# Designing a minibinder for a Eubacteriales hydrolase

Target hydrolase: MMNTILFDLDGTLLSMDAEEFEKVYFNEIGKSFSDLMDPMELGKHIWASTKTMVSSLDERTNEEVFMQDFNIRVNNRLHEFWHRFDNFYDNEFLRVQSSVKSEEKMIRSVKLLKEKGYNVVVVTNPLFPIKAIHHRIRWAGFKPEDFTYITSFEKNHYCKPQIKLYEEVLKDINKKPGECLMVGNDTVEDLVAKNIGIKTYLIKDNILNKNDKSYVTDYEGNYEEFYKFVEGLPCI

Starting binder: MSFYQLFFSFFFYFFYDDLVKKNGGSESVKELIKKLSYDELLSLFEKAFEKSEESDDSDGDDFDDLAELFLEEVEEFLKNN

Predicted complex (target, then binder):
């Protein structure tokens, strides 16, 4: 019996202005570290280490993969950057709040799911530190403690669309695929959950379906339709 | 955030000027890109990125290869549309 809802964050629990995020986030990264390294050079290293992280399938967390690779690329100078990254997410990162738009129907849907006894979880692609993810959750009108589990690059070992990410989440929350519904907006990264038997709900308002490829999902709808879907769910 | 959105953002924010310079510093490259919406550019970037991942001959600087593939996608798209 379905009892757990897995939510993607950006484009699902909240609407995101991707152009605004890009403009603000990367400008602040480039400026914040310019005394340590040329922004172009830094950008190349962050890209390469992110690419290594998203491809990794070994036993390391995403954070470990990224930081170990980054340290090599910056000639063992990670110690000069590490505290600066941490400080950045407490300070300059806050400027990206302008990229977040809360969605009333999702706030109401999550509240109703919890009142009906459902377990609610955030399964965002674990590319960012938990601090960054918590900020975005708060800006969306939620509290991090509203969710019993939140993916992050410090905790998780895989990235979307790797099936292993979803397997890891299920193990961590002690659930079987048949107990879960994945709610997302990306026809690849979020719908891949079907491949291990997790039912899917595709949110259409901010859909990511590059090149209009065909896709398969169990349910789909806009934010209003999702709220009505939740209203129709049994109390458990 | 989409994986492709993140890499697209890195690609354009940090490497756009290098991309333009390598293709002759061309105002025509900038004008081609301006004709496309964000969603169109993201889609074309995904195609180029997938092609670059299929080519397993990375020797240290994938950005040049990715930039060439992306510009090929943009030019082909604009010719067909």
């Amino acid at each position: 019996m379905m009892n757990t809802i897995l939510f993607d964050l950006d484009g699902t629990l909240l609407s995101m202005d991707a152009e605004e995020f890009e403009k603000v986030y990367f400008n602040e990264i480039g400026k914040s570290f310019s005394d340590l390294m040329d922004p172009m050079e830094l950008g190349k290293h962050i890209w390469a280490s992110t690419k290594t992280m998203v491809s990794s399938l070994d036993e390391r967390t995403n954070e470990e993969v990224f930081m170990q690779d980054f340290n090599i690329r910056v000639n063992n100078r990670l110690h000069e950057f590490w505290h600066r990254f941490d400080n950045f997410y407490d300070n300059e990162f806050l400027r990206v709040q302008s990229s977040v738009k809360s969605e009333e129907k999702m706030i109401r849907s999550v509240k109703l799911l919890k009142e009906k006894g459902y377990n609610v979880v955030v399964v965002t692609n674990p590319l960012f530190p938990i601090k960054a993810i918590h900020h975005r959750i708060r800006w969306a009108g939620f509290k991090p403690e509203d969710f019993t589990y939140i993916t992050s690059f410090e905790k998780n070992h895989y990235c979307k669309p790797q099936i292993k990410l979803y397997e890891e989440v299920l193990k961590d929350i002690n659930k079987k695929p048949g107990e879960c519904l994945m709610v997302g907006n990306d026809t690849v990264e979020d719908l891949v959950a079907k491949n291990i038997g997790i039912k899917t709900y595709l949110i259409k308002d901010n859909i990511l379906n590059k090149n209009d490829k065909s896709y398969v999902t169990d349910y789909e709808g806009n934010y209003e339709e999702f709220y009505k879907f939740v209203e129709g769910l049994p109390c458990i | 955030m989409s994986f492709y959105q993140l890499f697209f953002s890195f690609f354009f924010y940090f490497f756009y000027d290098d991309l333009v310079k390598k293709n002759g510093g061309s105002e025509s490259v900038k004008e081609l890109i301006k004709k496309l919406s964000y969603d169109e550019l993201l889609s074309l970037f995904e195609k180029a990125f997938e092609k670059s991942e299929e080519s397993d001959d990375s020797d240290g600087d994938d950005f040049d290869d990715l930039a060439e593939l992306f510009l090929e996608e943009v030019e082909e798209f604009l010719k067909n549309n």

Every structure and outcome here is a computed prediction, not a laboratory measurement.

## F7N

The F7N edit sharply lowers the binder's predicted affinity. In the starting design, F7 on the first helix lies against the target's W47, T50, K51 and V54. With asparagine there, the binder cannot be placed reliably, which suggests that a small polar group is a poor substitute for the ring. The starting design remains the current lead.

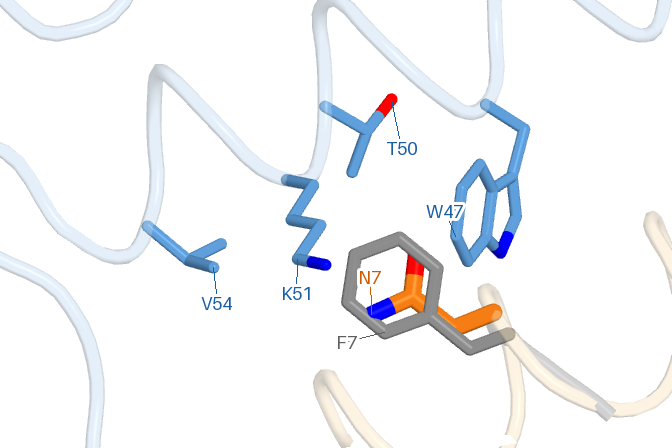
F7N beside target W47, T50, K51 and V54, with the old side chain gray, the new one orange and target residues blue. Dashes in these pictures mark polar contacts in a single prediction; only those that persist from model to model count as bonds in the text.

## L6F+S9G+D39K

Predicted affinity for L6F+S9G+D39K rises substantially. In the first helix, L6 meets only the target's F26, whereas F6 also reaches T50, L127 and F128. G9 gives up the serine's hydrogen bond to target E22, and binder position 39 makes no consistent contact before or after. Better filling of the largely hydrophobic site around F6 is a plausible cause, though the edits are not separated. All three enter the current lead.

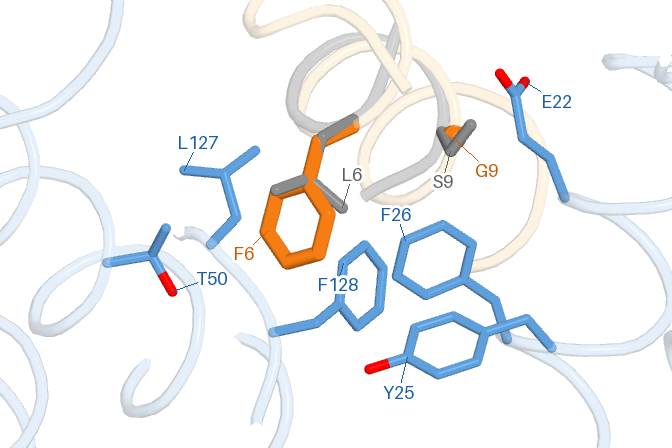
L6F and S9G with target E22, Y25, F26, T50, L127 and F128.

## Q5Y

Carrying Q5Y, the binder is expected to bind far more weakly than the current lead. The tyrosine keeps the glutamine's contact with target L208 and adds A18, while binder Y13 loses a hydrogen bond to target E19. These small shifts do not explain so large a drop. Q5 stays.

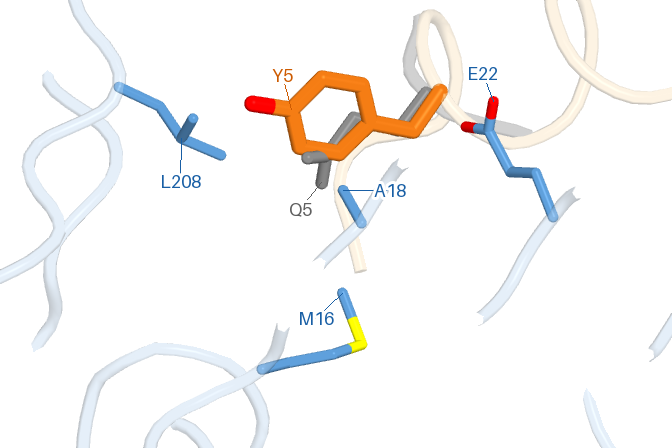
Q5Y with target M16, A18, E22 and L208.

## S2G+F3W+Y4F

For S2G+F3W+Y4F, modelled binding deteriorates. G2, like the serine, only grazes the target, and W3 preserves the contact with target V54 and the backbone hydrogen bond to E189. F4 lacks the hydroxyl that bonds to target K210, and binder E50 also loses its salt bridge to that lysine. Losing these partners may contribute, but no edit is isolated. None is kept.

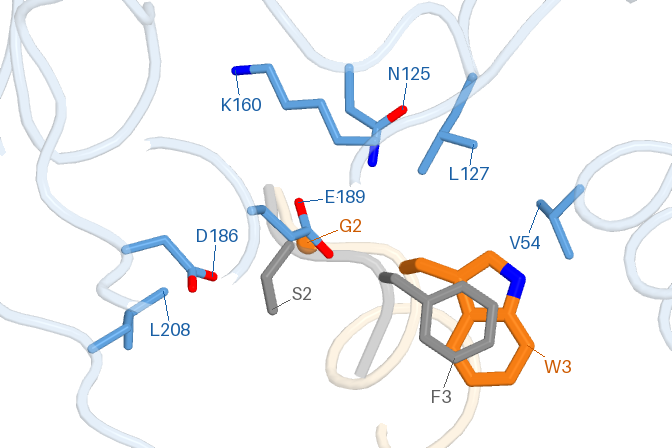
F3W and S2G near target V54, N125, L127, K160, D186, E189 and L208.

## F6R

According to the prediction, F6R binds worse than the current lead. Arginine forms a salt bridge with target E22 and a hydrogen bond to Y25, and still reaches F128, but leaves F26, T50 and L127. The new polar bonds apparently do not repay the lost packing, so F6 stays.

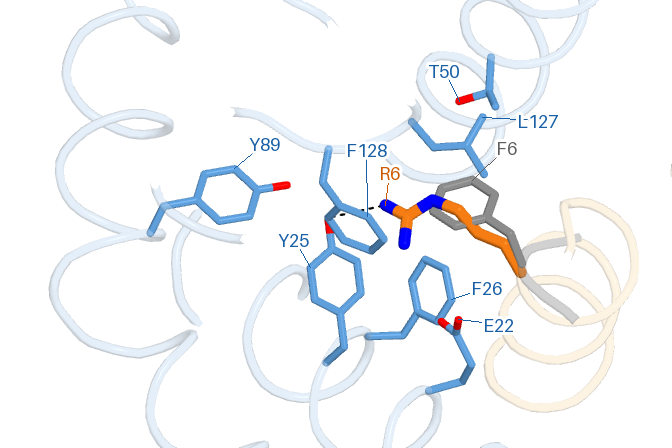
F6R among target E22, Y25, F26, T50, Y89, L127 and F128.

## F3Y

The predicted effect of F3Y is about neutral. Either ring rests against target V54, and the bond to target E189 comes from the backbone, which both residues share. The hydroxyl finds no partner, and the current lead keeps F3.

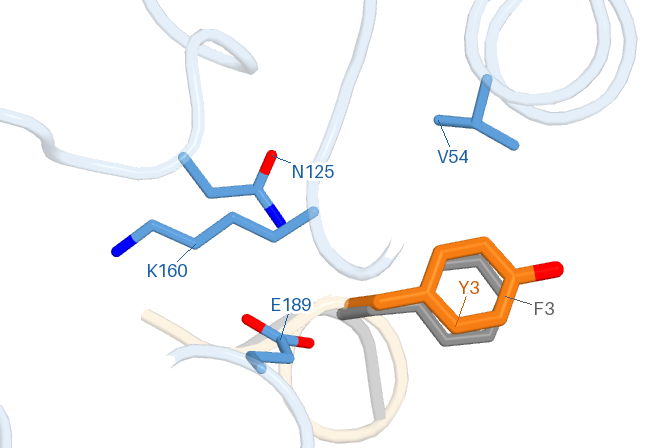
F3Y with target V54, N125, K160 and E189.

## F10I

The F10I edit increases the binder's computed affinity. Isoleucine retains the phenylalanine's contacts with target F26, I46 and W47 and adds G43. A compact, branched side chain may sit closer to the target helix where glycine leaves room. Although binder F11 loses touch with target W47 and binder Y13 loses its bond to target E19, I10 joins the current lead.

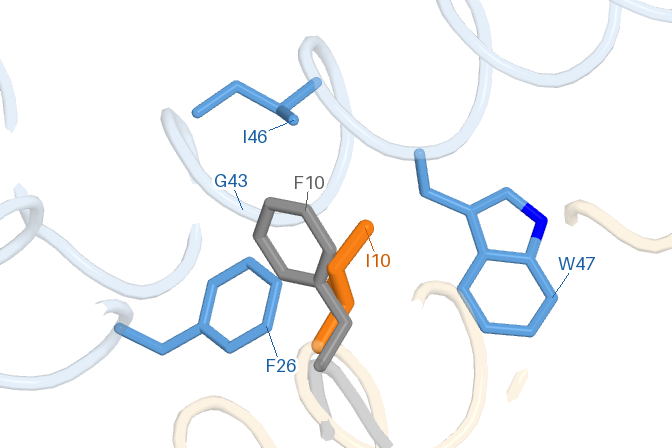
F10I with target F26, G43, I46 and W47.

## F7R

Predicted affinity for F7R goes down. Arginine keeps target W47 but loses T50, K51 and V54, and brings its positive charge near target K210. Reduced packing and repulsion could both play a part. F7 is retained.

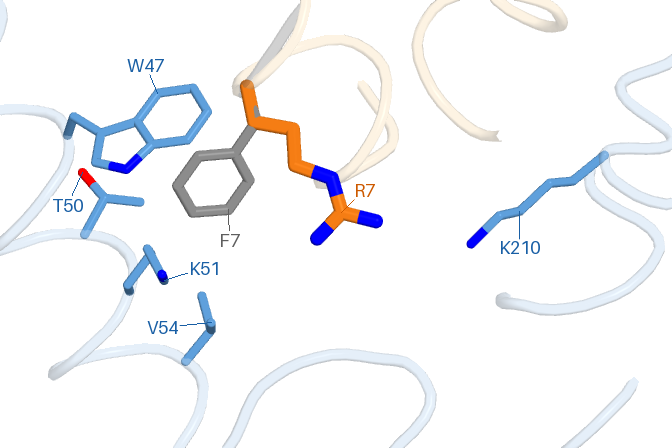
F7R with target W47, T50, K51, V54 and K210.

## Q5W+F15Y+Y38V

Carrying Q5W+F15Y+Y38V, the binder is predicted to interact much more weakly, and no dependable bound arrangement emerges. In the current lead, Q5 meets target L208, F15 covers M40, G43 and K44, and Y38 on the third helix lies along A18, E19 and E22. The earlier Q5Y result makes another large ring at position 5 suspect, but any of these edits could contribute. All are dropped.

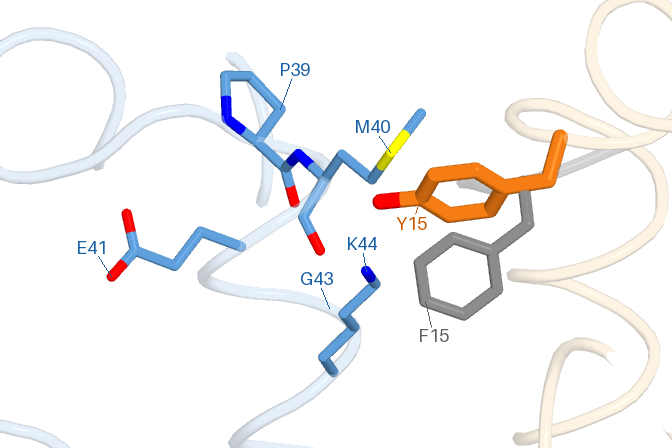
F15Y, laid onto the earlier design's pose, with target P39, M40, E41, G43 and K44.

## F14I+D18E+Y38A

For F14I+D18E+Y38A, binding is expected to weaken. I14 keeps target F26 and G43 but trades G30 and P39 for M40, which binder position 18 touches with either acid. A38 retains only target E19, losing A18 and the hydrogen bond to E22. Removing either ring could account for the decline, and the current lead stands.

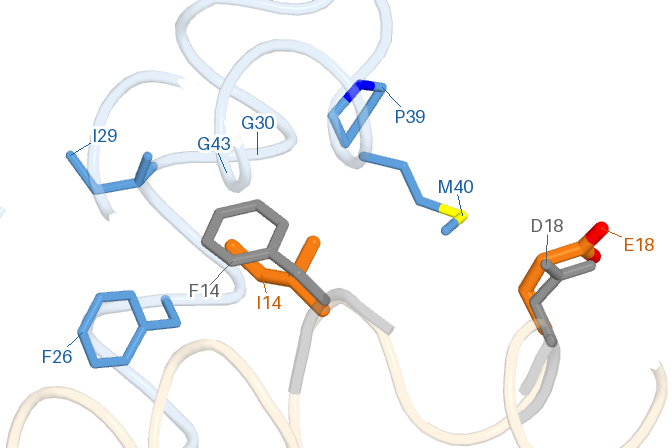
F14I and D18E with target F26, I29, G30, P39, M40 and G43.

## F7K

In the prediction, F7K binds less well than the current lead. Like arginine, lysine holds on to target W47 alone, and binder I10 again loses target G43. Asparagine, arginine and lysine all fall short here, suggesting that the site favors a broad nonpolar face. F7 stays.

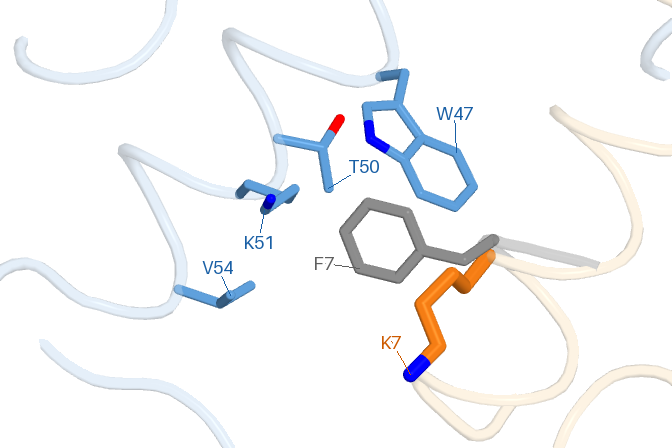
F7K with target W47, T50, K51 and V54.

## F3Y+F15I+S43D

The computed effect of F3Y+F15I+S43D on binding is favorable. Y3 repeats the phenylalanine's contacts, while I15 keeps target K44 and releases M40 and G43. On the third helix, S43 only brushes target N211, whereas D43 lies against it and hydrogen-bonds to its backbone, despite the like charge of target D212 nearby. Binder K39 also gains a bond to the backbone of target N209.

Since F3Y alone is about neutral on an earlier lead, the gain more likely involves I15 or D43. All three edits pass into the current lead.

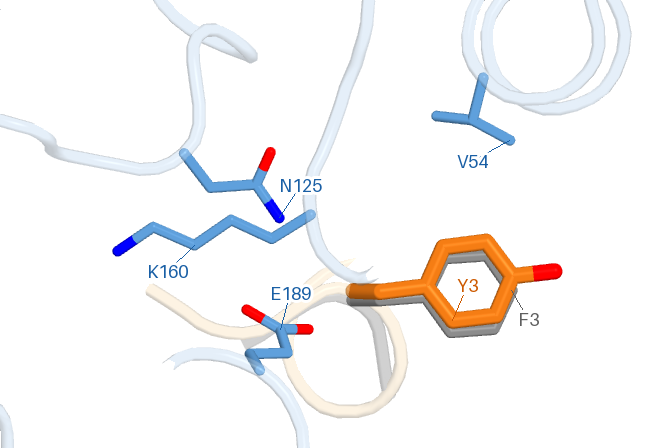
The F3Y edit of this variant, with target V54, N125, K160 and E189.

## F14L+E46D+G60S

Together, F14L+E46D+G60S decrease predicted affinity, and the binder shifts on the target. L14 leaves target F26, I29, G30 and P39 for M40 and K44, keeping G43. On the third helix, D46 exchanges the glutamate's contact with target K210 for a hydrogen bond to W47 and a salt bridge to K51. S60, in a loop, loses the glycine's faint contacts. The new bonds may not offset the displaced packing, and none of the edits is kept.

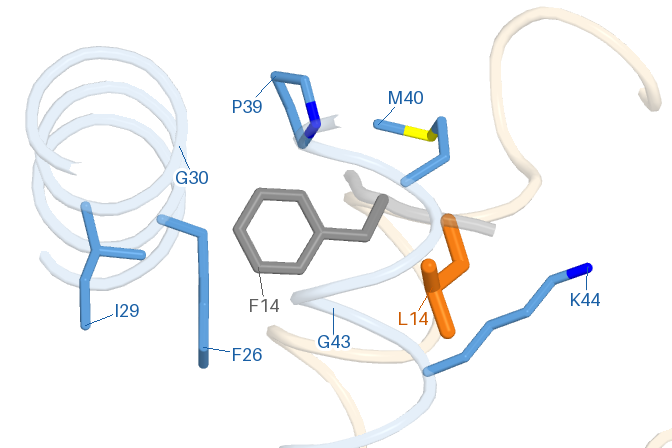
F14L with target F26, I29, G30, P39, M40, G43 and K44.

## I33T+E50D+L66I

Predicted affinity for I33T+E50D+L66I stays about the same. Each replacement does its predecessor's job: T33 skims target E19, D50 pairs with K210, and I66 meets W47. Binder K39 and D43 lose their bonds to the target backbone without an evident net penalty, which cautions against crediting those bonds for the earlier gain. The current lead is unchanged.

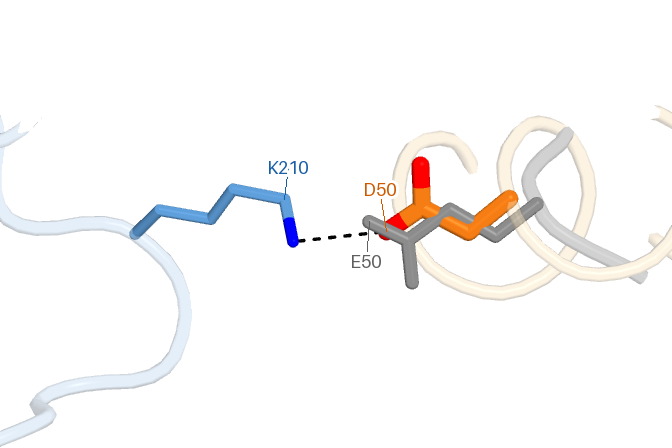
E50D beside target K210.

## M1F+S2D+F45W

Carrying M1F+S2D+F45W, the binder forms a weaker modelled interaction than the current lead. F1 keeps the methionine's contacts and adds target M16, and W45 meets target W47 as the phenylalanine does. Replacing a loosely engaged serine, D2 forms a salt bridge to target K210, but binder E50 loses its own. D2 also sits close to the target's acidic D186 and E189, so repulsion is a possible cause. The edits are set aside.

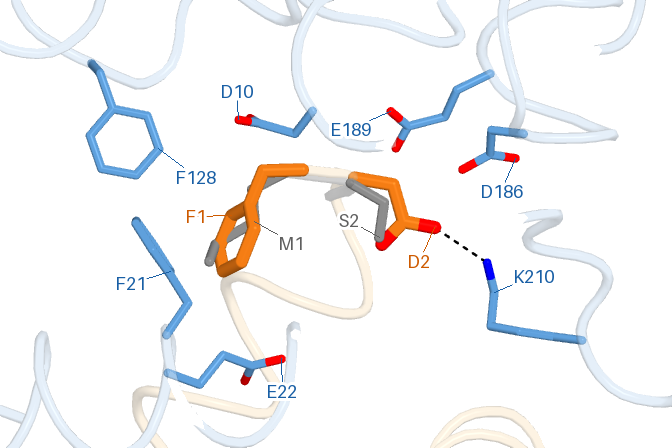
M1F and S2D with target D10, F21, E22, F128, D186, E189 and K210.

## Y13M+F14Y+Y38L

For Y13M+F14Y+Y38L, predicted binding deteriorates severely. M13 keeps target K23 and swaps E22 for F26. Y14 bonds to the backbone of target F26 and gains M40, but loses I29 and G30. L38 hardly reaches target E19 and gives up A18 and E22. Both original tyrosines thus stop contacting target E22, as does binder M1. That may matter, though the edits' shares are unknown. None is adopted.

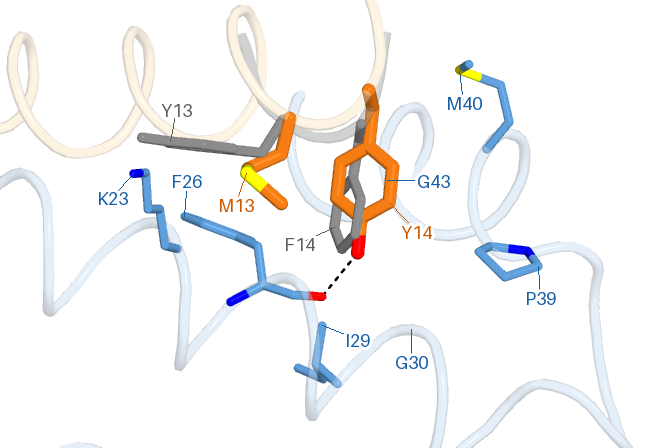
F14Y and Y13M with target K23, F26, I29, G30, P39, M40 and G43.

## Y38R

According to the prediction, Y38R binds worse than the current lead. Arginine keeps target A18 and E19 and replaces the tyrosine's packing and hydrogen bond at E22 with a salt bridge. Even on this acidic patch, a ring with a hydroxyl seems to fit better than a flexible positive charge. Y38 stays.

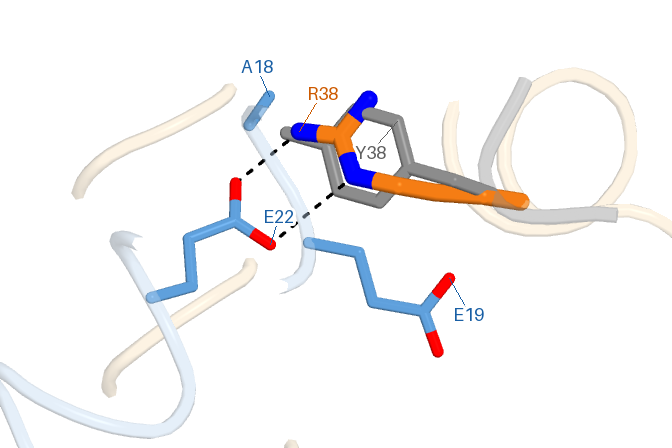
Y38R with target A18, E19 and E22.

## The final design

The best design overall carries F3Y+L6F+S9G+F10I+F15I+D39K+S43D. It is predicted to bind far better than the starting design, with a confidently modelled interface.

Final binder: MSYYQFFFGIFFYFIYDDLVKKNGGSESVKELIKKLSYKELLDLFEKAFEKSEESDDSDGDDFDDLAELFLEEVEEFLKNN

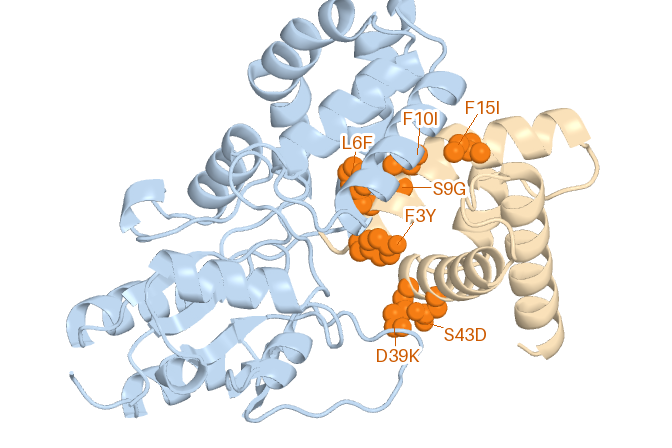
The final complex, with the target pale blue, the binder pale orange and side chains that differ from the start as orange spheres.

## What this target wants

The predictions favor a hydrophobic face on the binder's first helix. F6 spans target F26, T50, L127 and F128, F7 covers W47 through V54, and the smaller I10 fits between F26, G43, I46 and W47. F14 appears worth keeping, although its replacements all come with other edits. Position 3 accepts phenylalanine or tyrosine.

Around that core, the predictions favor glutamine over tyrosine at binder position 5, and Y38 against target E22. Binder F45, F49, F63 and L66 surround target W47, while E50 and E53 pair with target K210 and K51. G9, I15, K39 and D43 are supported only as parts of combinations.

The models argue against polar or charged replacements for F7, arginine at 6 or 38, large rings at 5 and, more tentatively, an acid at 2. In these variants, a new salt bridge does not make up for the loss of a well-seated aromatic ring.